The target is a phenylacetic acid degradation-related protein from Tepidanaerobacter acetatoxydans.

Target sequence: MTTNNGVTIDFLKNINSPFDKKLGLRVVEVERGKAVIELNIKQEFLNSNGIIHGGLTASLCDTAMGASAMTLGVNPLTVEMKVNYLSPGGTDGKFIAVGRVIKEGRTLIFAESEIYYNDKLIAKSIGTYIVKQPREIVG

Starting nanobody, numbered sequentially along the chain: EVQLVESGGGLVQTGDSLRLSCAASGSTSNFLLMAWFRQAPGKQRELVARVQLGGNTYYADFAKVRFTISRDTAKQTVYLQMSSLRPEDTAVYYCAVANLVDEYWGQGTQVTVSS

Co-folded model of the target and the binder:
Amino acid sequence: MTTNNGVTIDFLKNINSPFDKKLGLRVVEVERGKAVIELNIKQEFLNSNGIIHGGLTASLCDTAMGASAMTLGVNPLTVEMKVNYLSPGGTDGKFIAVGRVIKEGRTLIFAESEIYYNDKLIAKSIGTYIVKQPREIVG
Amino acid sequence: EVQLVESGGGLVQTGDSLRLSCAASGSTSNFLLMAWFRQAPGKQRELVARVQLGGNTYYADFAKVRFTISRDTAKQTVYLQMSSLRPEDTAVYYCAVANLVDEYWGQGTQVTVSS
């Protein structure tokens, strides 16, 4: 029994985004400072050259790093991210994204991510995330 | 497949304490979020409390003073300690766990608080 209406909104507040849900992202693994995410490749992810849109790959990097920061019990917001595109990947199958916290500061978290297609590294990123102070939410 | 097993419910008297437990099985990964909900007869299901991996918690207003949520990450288990129970706390209590967009629910455990 599962519901996505008002009950789910309160439950998933702070970790869910409609964007990640729309893409069909799935968490494979989380542990303190690390998250592994997978994404099945869809036709609508392709650019005009018939390869994966760079923005889709960047989104996966951002989610993997953000999720790794969430494992520290915080609600991160992206401050900046740099993505190095190493290979176009593929047009079928899935991407695997690995996000890792590299430094946990009081206000800022520094993280990195790697995106794989068929075990080949296709993108590498580093990012800075700001920590929102935990707050009681009336809801 | 992920399965949630709730325990600890039952019939108690006003003023009593009760501890609910919920263990998740069938997943090799932890969950970013674990939570308790409740549903009283004729009412909508409502959040009681939730806890993130890493310890951040949130409580509904009715639960802030009397209830405590905690989790044991190694056992993939979430707990709800309920104190000073009142007849108004009578409900089926459900545990839930989530990782970003994936969510799973237990079948519920009945808590009945008599006058």

All structures and binding changes here are computed predictions, not measurements.

## Mutant 1

Problem: The nanobody's Leu32, in CDR1, rests against the target's Ile15, Val30, Met70 and Thr71. What does Leu32→Phe do?

Solution: It is predicted to weaken binding, so the starting design remains the parent. Phe32 keeps those partners and adds the target's Ala67, while the nanobody's Gln52 gains a hydrogen bond to target Asn75. These contacts do not explain the loss, though a rigid ring may fit this largely nonpolar patch less well than leucine.

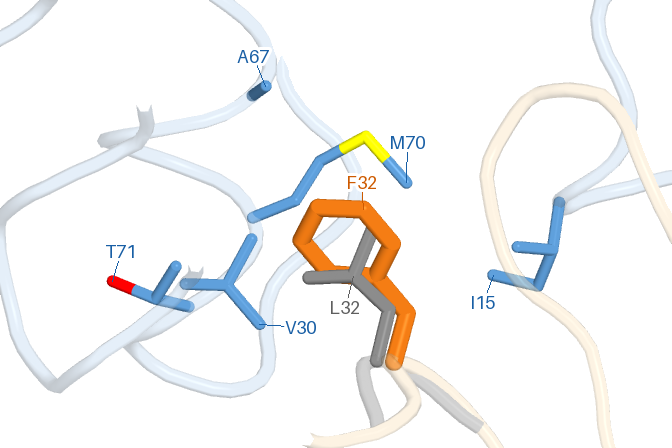
Leu32→Phe beside Ile15, Val30, Ala67, Met70 and Thr71, with the old side chain gray, the new one orange and target residues blue. In every panel, a dashed line is a polar contact in that particular model; some don't hold up in repeat predictions, and the text doesn't count them.

## Mutant 2

Problem: Phe31 in CDR1 grazes the target's Val30, and Val101 in CDR3 lies against its Asp20 and Lys21. How does Phe31→Tyr with Val101→Gln fare?

Solution: The pair is predicted to diminish binding and is dropped. Tyr31 stays peripheral, while Gln101 moves to the target's Gly24 and Leu25, hydrogen-bonding to the latter's backbone. That bond may not repay the lost packing, but neither mutation is tested alone.

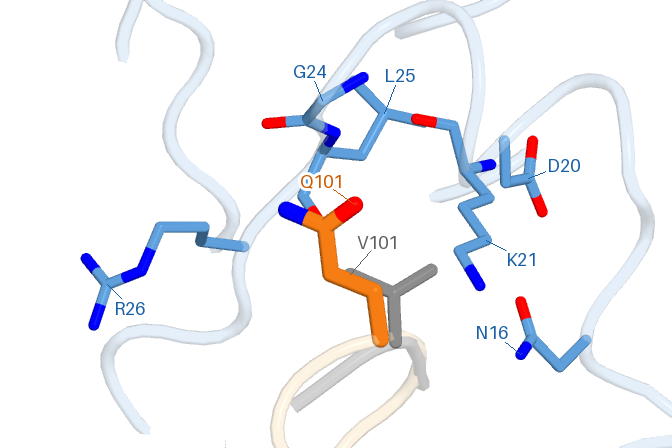
Val101→Gln near the target's Asp20, Lys21, Gly24 and Leu25.

## Mutant 3

Problem: Leu53 in CDR2 touches the target's Val30 and Thr71 and shares a backbone hydrogen bond with its Gly73. What follows from Leu53→Phe?

Solution: Binding is predicted to weaken, and the parent stays. Phe53 keeps these contacts and reaches target Glu31, but the nanobody's Ser29 loses its hydrogen bond to target Val30, and its Leu32 leaves target Thr71. The ring probably displaces neighbouring CDR1.

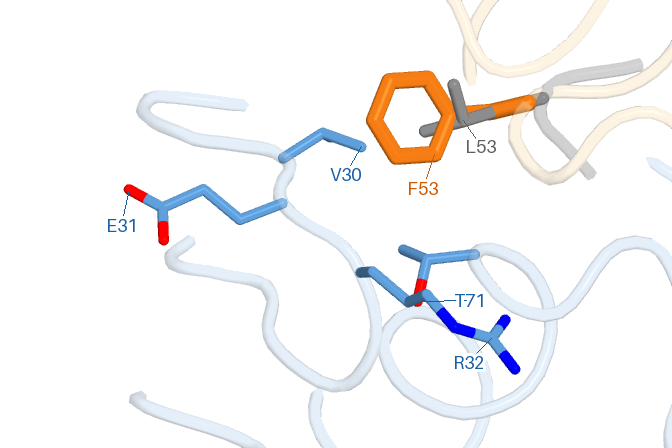
Leu53→Phe near the target's Val30, Glu31, Arg32 and Thr71.

## Mutant 4

Problem: In CDR3, Leu100 sits against the target's Val27 and Met70, and Asp102 brushes its Arg26. What happens with Leu100→Tyr and Asp102→Asn?

Solution: They are predicted to destabilize the complex severely and are discarded. No reliable binding arrangement emerges. Tyrosine may be too large for that nonpolar site, or removing a negative charge near an arginine may be costly.

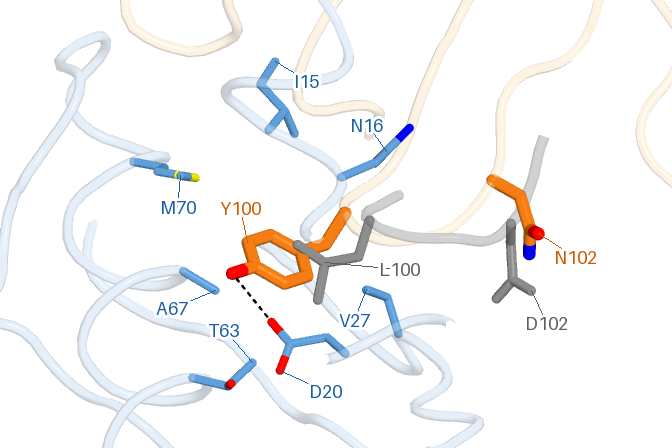
Leu100→Tyr and Asp102→Asn, with target residues including Asp20, Val27 and Met70.

## Mutant 5

Problem: Arg50 in CDR2 donates a hydrogen bond to the backbone of the target's Asp10. How does Arg50→Trp affect binding?

Solution: It is predicted to diminish binding, leaving the parent unchanged. Trp50 lies against the target's Phe11 and Pro134, but the bond to Asp10 disappears, as does the one between nanobody Leu53 and target Gly73. Aromatic packing seems a poor substitute for arginine's flexible, polar reach.

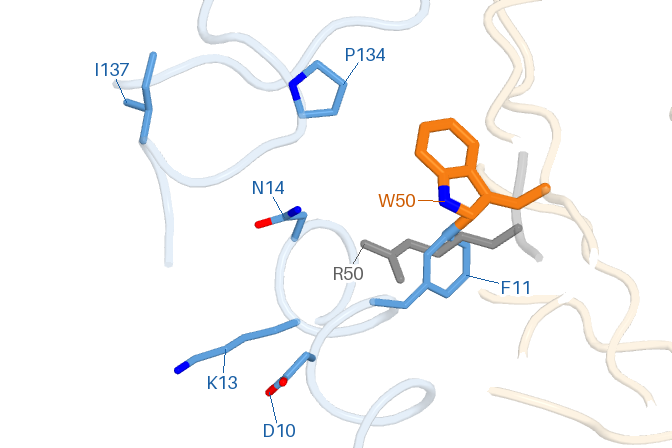
Arg50→Trp near the target's Asp10, Phe11 and Pro134.

## Mutant 6

Problem: Asn30 in CDR1 only skims the target's Val30 and Glu31, while Leu53 contacts its Val30, Thr71 and Gly73. What do Asn30→Trp and Leu53→Tyr do together?

Solution: They are predicted to weaken binding and are not kept. Trp30 touches the target's Glu29 and Val30, and Tyr53 trades the backbone bond with Gly73 for a bond to Val30. The nanobody's Ser29 loses its hydrogen bond, and its Leu32 leaves target Met70 and Thr71. This resembles the disturbance seen with Phe53, although Trp30 could contribute.

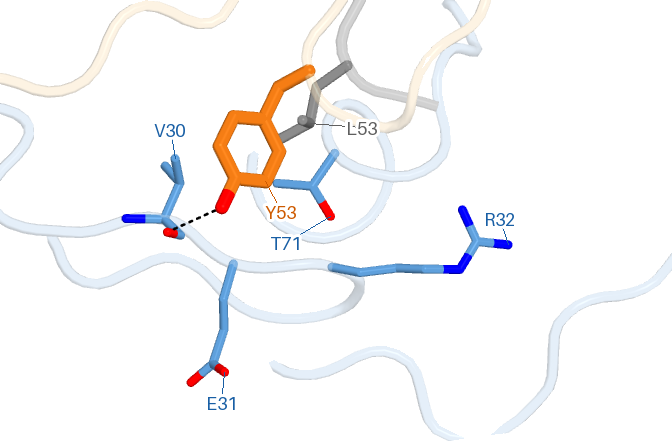
Leu53→Tyr near the target's Val30, Glu31, Arg32 and Thr71.

## Mutant 7

Problem: Leu53 lies against the target's Val30 and Thr71, with its backbone bonded to Gly73. What does Leu53→Val do?

Solution: It is predicted to strengthen binding, and this mutant becomes the parent. Val53 retains both packing partners, though not the bond to Gly73. The nanobody's Ser29 now pairs backbone to backbone with target Val30, and its Asn30 touches target Val27 and bonds to that backbone. A smaller side chain probably lets CDR1 settle closer, consistent with the aromatic mutants.

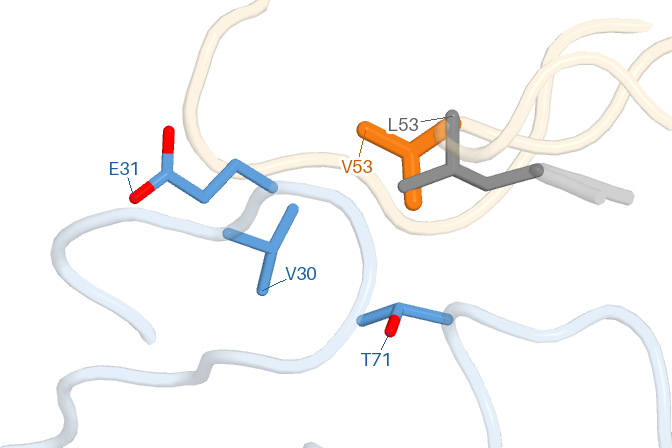
Leu53→Val near the target's Val30, Glu31 and Thr71.

## Mutant 8

Problem: In this parent, Ser29 in CDR1 shares a backbone bond with the target's Val30, and Val101 touches its Asp20, Lys21 and Leu25. How does Ser29→Arg with Val101→Trp fare?

Solution: Binding is predicted to diminish sharply, so the Val53 parent stays. The nanobody has no dependable placement. Tryptophan may overfill the space that valine occupies, but this pair cannot separate the two effects.

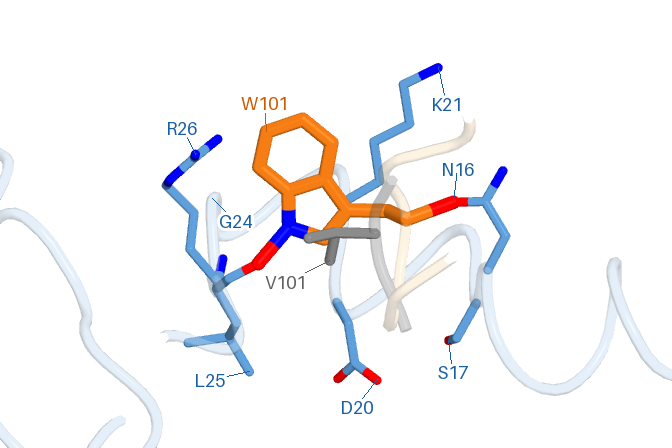
Val101→Trp near the target's Asp20, Lys21, Leu25 and Arg26.

## Mutant 9

Problem: Arg50 now rests on the target's Phe11 and forms a salt bridge with its Glu136. What is the effect of Arg50→Thr?

Solution: The mutation is predicted to weaken binding greatly and is dropped. Thr50 makes no lasting contact, and CDR1 rearranges, with nanobody Ser29 and Asn30 losing their respective bonds to target Val30 and Val27. Threonine is probably too short to reach either of arginine's partners, and it carries no charge.

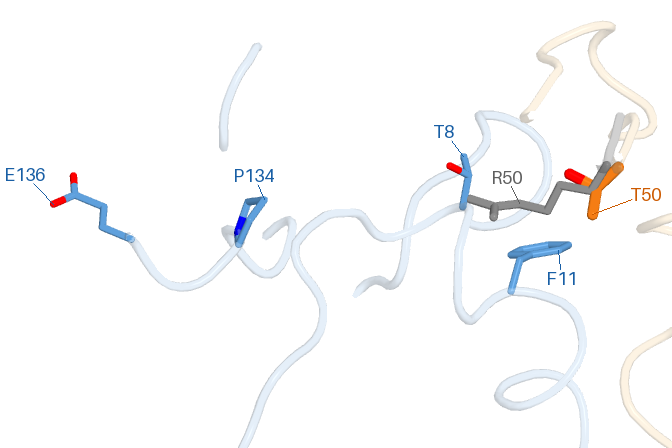
Arg50→Thr near the target's Thr8, Phe11, Pro134 and Glu136.

## Mutant 10

Problem: Arg50 engages the target's Phe11 and Glu136, while Asn99 in CDR3 touches its Val27. What follows from Arg50→Ile with Asn99→Gln?

Solution: The pair is predicted to destabilize the complex greatly and is set aside. No trustworthy arrangement is found. Isoleucine, like threonine, lacks arginine's length and charge, which might suffice, but the effect of Gln99 is unknown.

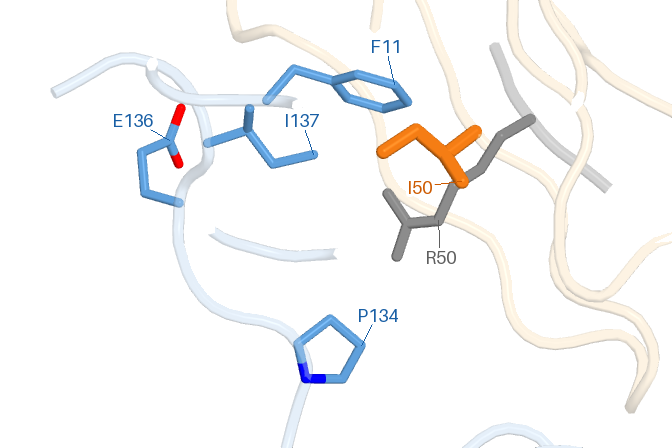
Arg50→Ile near the target's Phe11, Pro134, Glu136 and Ile137.

## Mutant 11

Problem: Gly54 in CDR2 forms a backbone hydrogen bond with the target's Thr71. What does Gly54→Ser do?

Solution: Binding is predicted to diminish, and the parent is retained. Ser54 touches target Leu72 instead, the nanobody shifts, and its Ser29 and Asn30 lose their bonds to target Val30 and Val27. Having no side chain may be what lets glycine bring this backbone so close to the target.

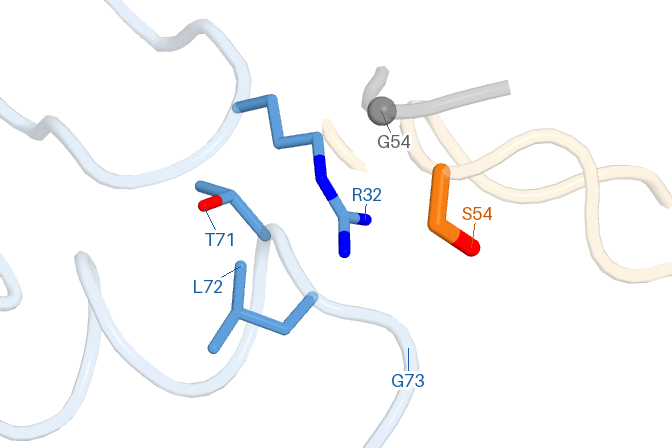
Gly54→Ser near the target's Arg32, Thr71, Leu72 and Gly73.

## Mutant 12

Problem: Leu32 still touches the target's Ile15, Val30, Met70 and Thr71. How does Leu32→Phe fare in the Val53 parent?

Solution: Here it is predicted to weaken binding greatly, and Leu32 stays. Phe32 gains the target's Val27 and Ala67 but leaves Ile15 and Thr71. The nanobody shifts, and its Ser29 and Asn30 lose the bonds that came with Val53. A more closely seated CDR1 may have even less tolerance for a ring.

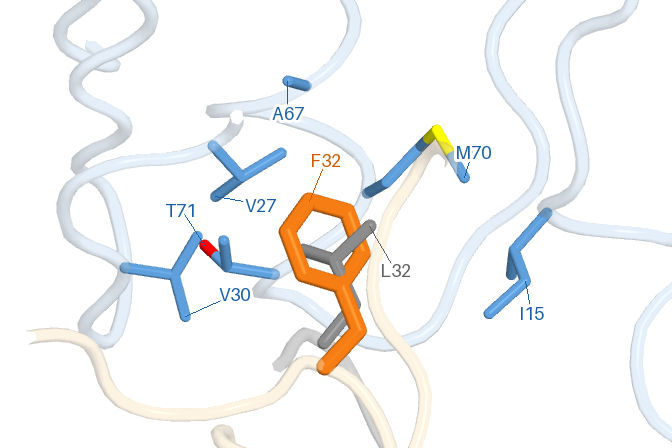
Leu32→Phe among the target's Ile15, Val27, Val30, Ala67, Met70 and Thr71.

## Mutant 13

Problem: Val101 lies against the target's Asp20, Lys21 and Leu25. What happens with Val101→Leu?

Solution: This mutation is predicted to destabilize the complex severely and is discarded. There is no reliable arrangement from which to read contacts. Leucine is nonpolar like valine but longer and differently branched, so shape probably matters here. That also fits the mutants carrying Gln101 and Trp101.

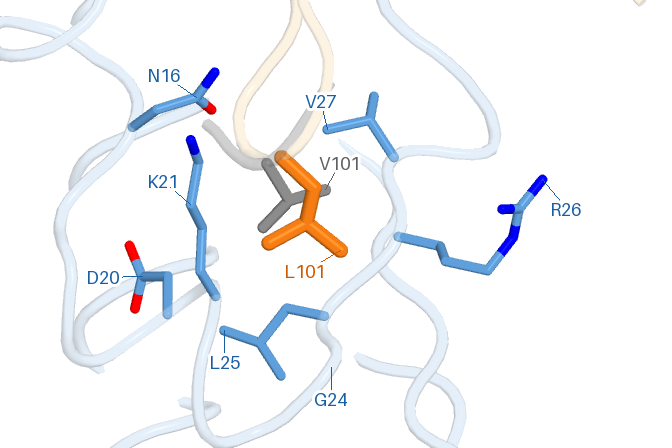
Val101→Leu near the target's Asp20, Lys21, Gly24 and Leu25.

## Mutant 14

Problem: Arg50 contacts the target's Phe11 and pairs with its Glu136. How does Arg50→Tyr change binding?

Solution: A steep weakening is predicted, so the parent stands. The nanobody's placement becomes uncertain. Tyrosine offers a ring and a hydroxyl but, like every replacement tried here, lacks arginine's combination of length, flexibility and positive charge, which may be what the site needs.

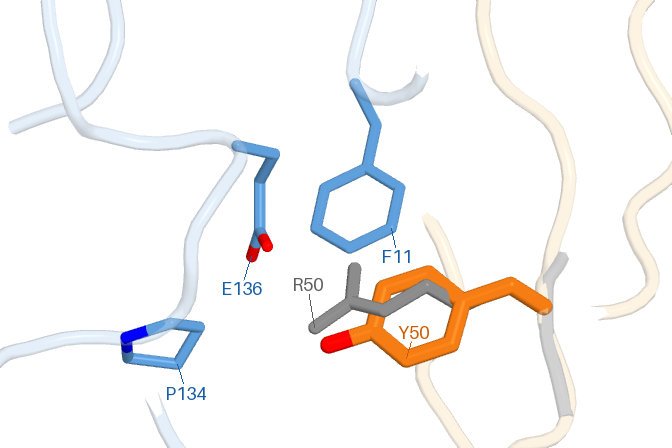
Arg50→Tyr, overlaid on the parent's pose, near the target's Phe11, Pro134 and Glu136.

## Mutant 15

Problem: Gln52 in CDR2 rests against the target's Gly73. What does Gln52→Met do?

Solution: It is predicted to boost binding, and the new parent carries Met52 and Val53. Met52 still touches Gly73. Elsewhere, the nanobody's Gln44 gains contact with target Asn5, while a few contacts vanish, including a hydrogen bond from nanobody Asn56 to target Leu72. These changes do not explain the gain, though a nonpolar side chain may be easier to bury here than an amide.

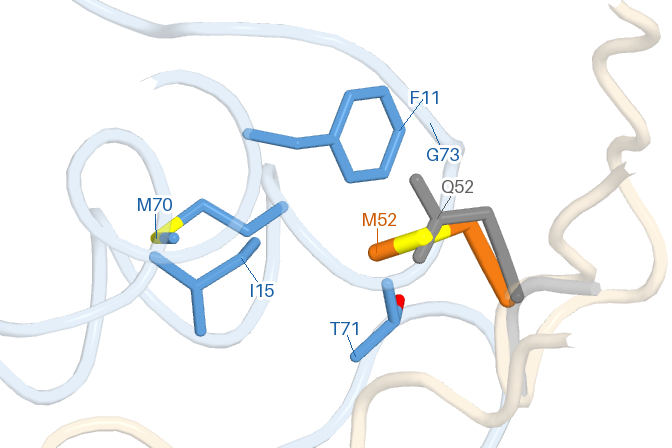
Gln52→Met near the target's Phe11, Ile15, Met70, Thr71 and Gly73.

## Mutant 16

Problem: Ser29 now touches the target's Val28 and bonds to the backbone of its Val27, while Met52 lies against its Gly73. What follows from Ser29→Arg with Met52→Phe?

Solution: Together they are predicted to strengthen binding, and both join the parent. Arg29 forms a salt bridge with target Glu29 and a backbone bond with target Val30. Phe52 keeps Gly73 and reaches the target's Phe11. Charge pairing and aromatic packing could each help, but neither is isolated. Since Arg29 is accommodated here, Trp101 looks the likelier cause of the loss in mutant 8.

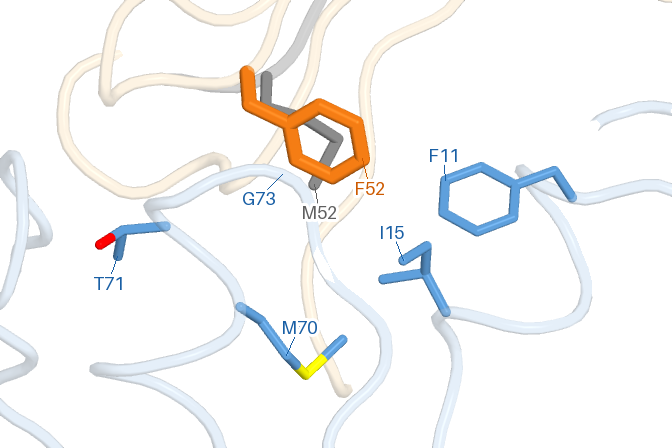
Met52→Phe near the target's Phe11, Ile15, Met70, Thr71 and Gly73.

## Mutant 17

Problem: Phe31 makes only glancing contact with the target's Val30. What is the effect of Phe31→Met?

Solution: Binding is predicted to stay about the same, and the parent is kept. Met31 is just as peripheral, and the framework's Glu46 loses a contact with target Gly139. This position probably contributes little to the interface.

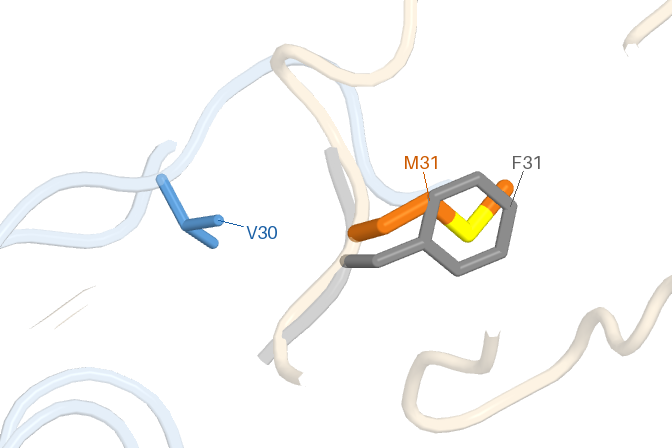
Phe31→Met near the target's Val30.

## What the predictions favor

The best design is mutant 16, which carries Ser29→Arg, Gln52→Phe and Leu53→Val and is predicted to bind much more strongly than the starting nanobody.

Final sequence: EVQLVESGGGLVQTGDSLRLSCAASGSTRNFLLMAWFRQAPGKQRELVARVFVGGNTYYADFAKVRFTISRDTAKQTVYLQMSSLRPEDTAVYYCAVANLVDEYWGQGTQVTVSS

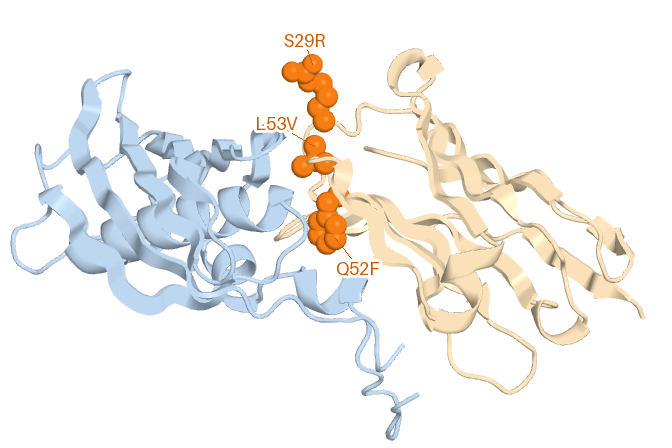
The final complex, with the target pale blue, the nanobody pale orange and side chains that differ from the start as orange spheres.

The predictions favor closely fitted nonpolar side chains on the target's patch around Val27, Val30, Met70 and Thr71. The nanobody covers it with Leu32, Val53 and Leu100, while Gly54 bonds to the backbone of target Thr71. Next to this patch, nanobody position 101 suits a compact valine against the target's Asp20, Lys21 and Leu25.

The target's Phe11 is another focus, met by the nanobody's Leu33, Arg50 and Phe52. Position 52 appears to prefer a nonpolar side chain. Position 50 favors arginine over every alternative tried, although its salt bridge to target Glu136 is absent from the final model. Arg29 complements the target's Glu29, with the caveat that its gain comes together with Phe52.

The changes to avoid in the nanobody are rings at 32 and 53, a side chain at 54, longer residues at 101 and the loss of Arg50. Tyr100 is also suspect, though it is tested only in a pair. A new contact is predicted to be of little use when it unsettles the neighbouring loop.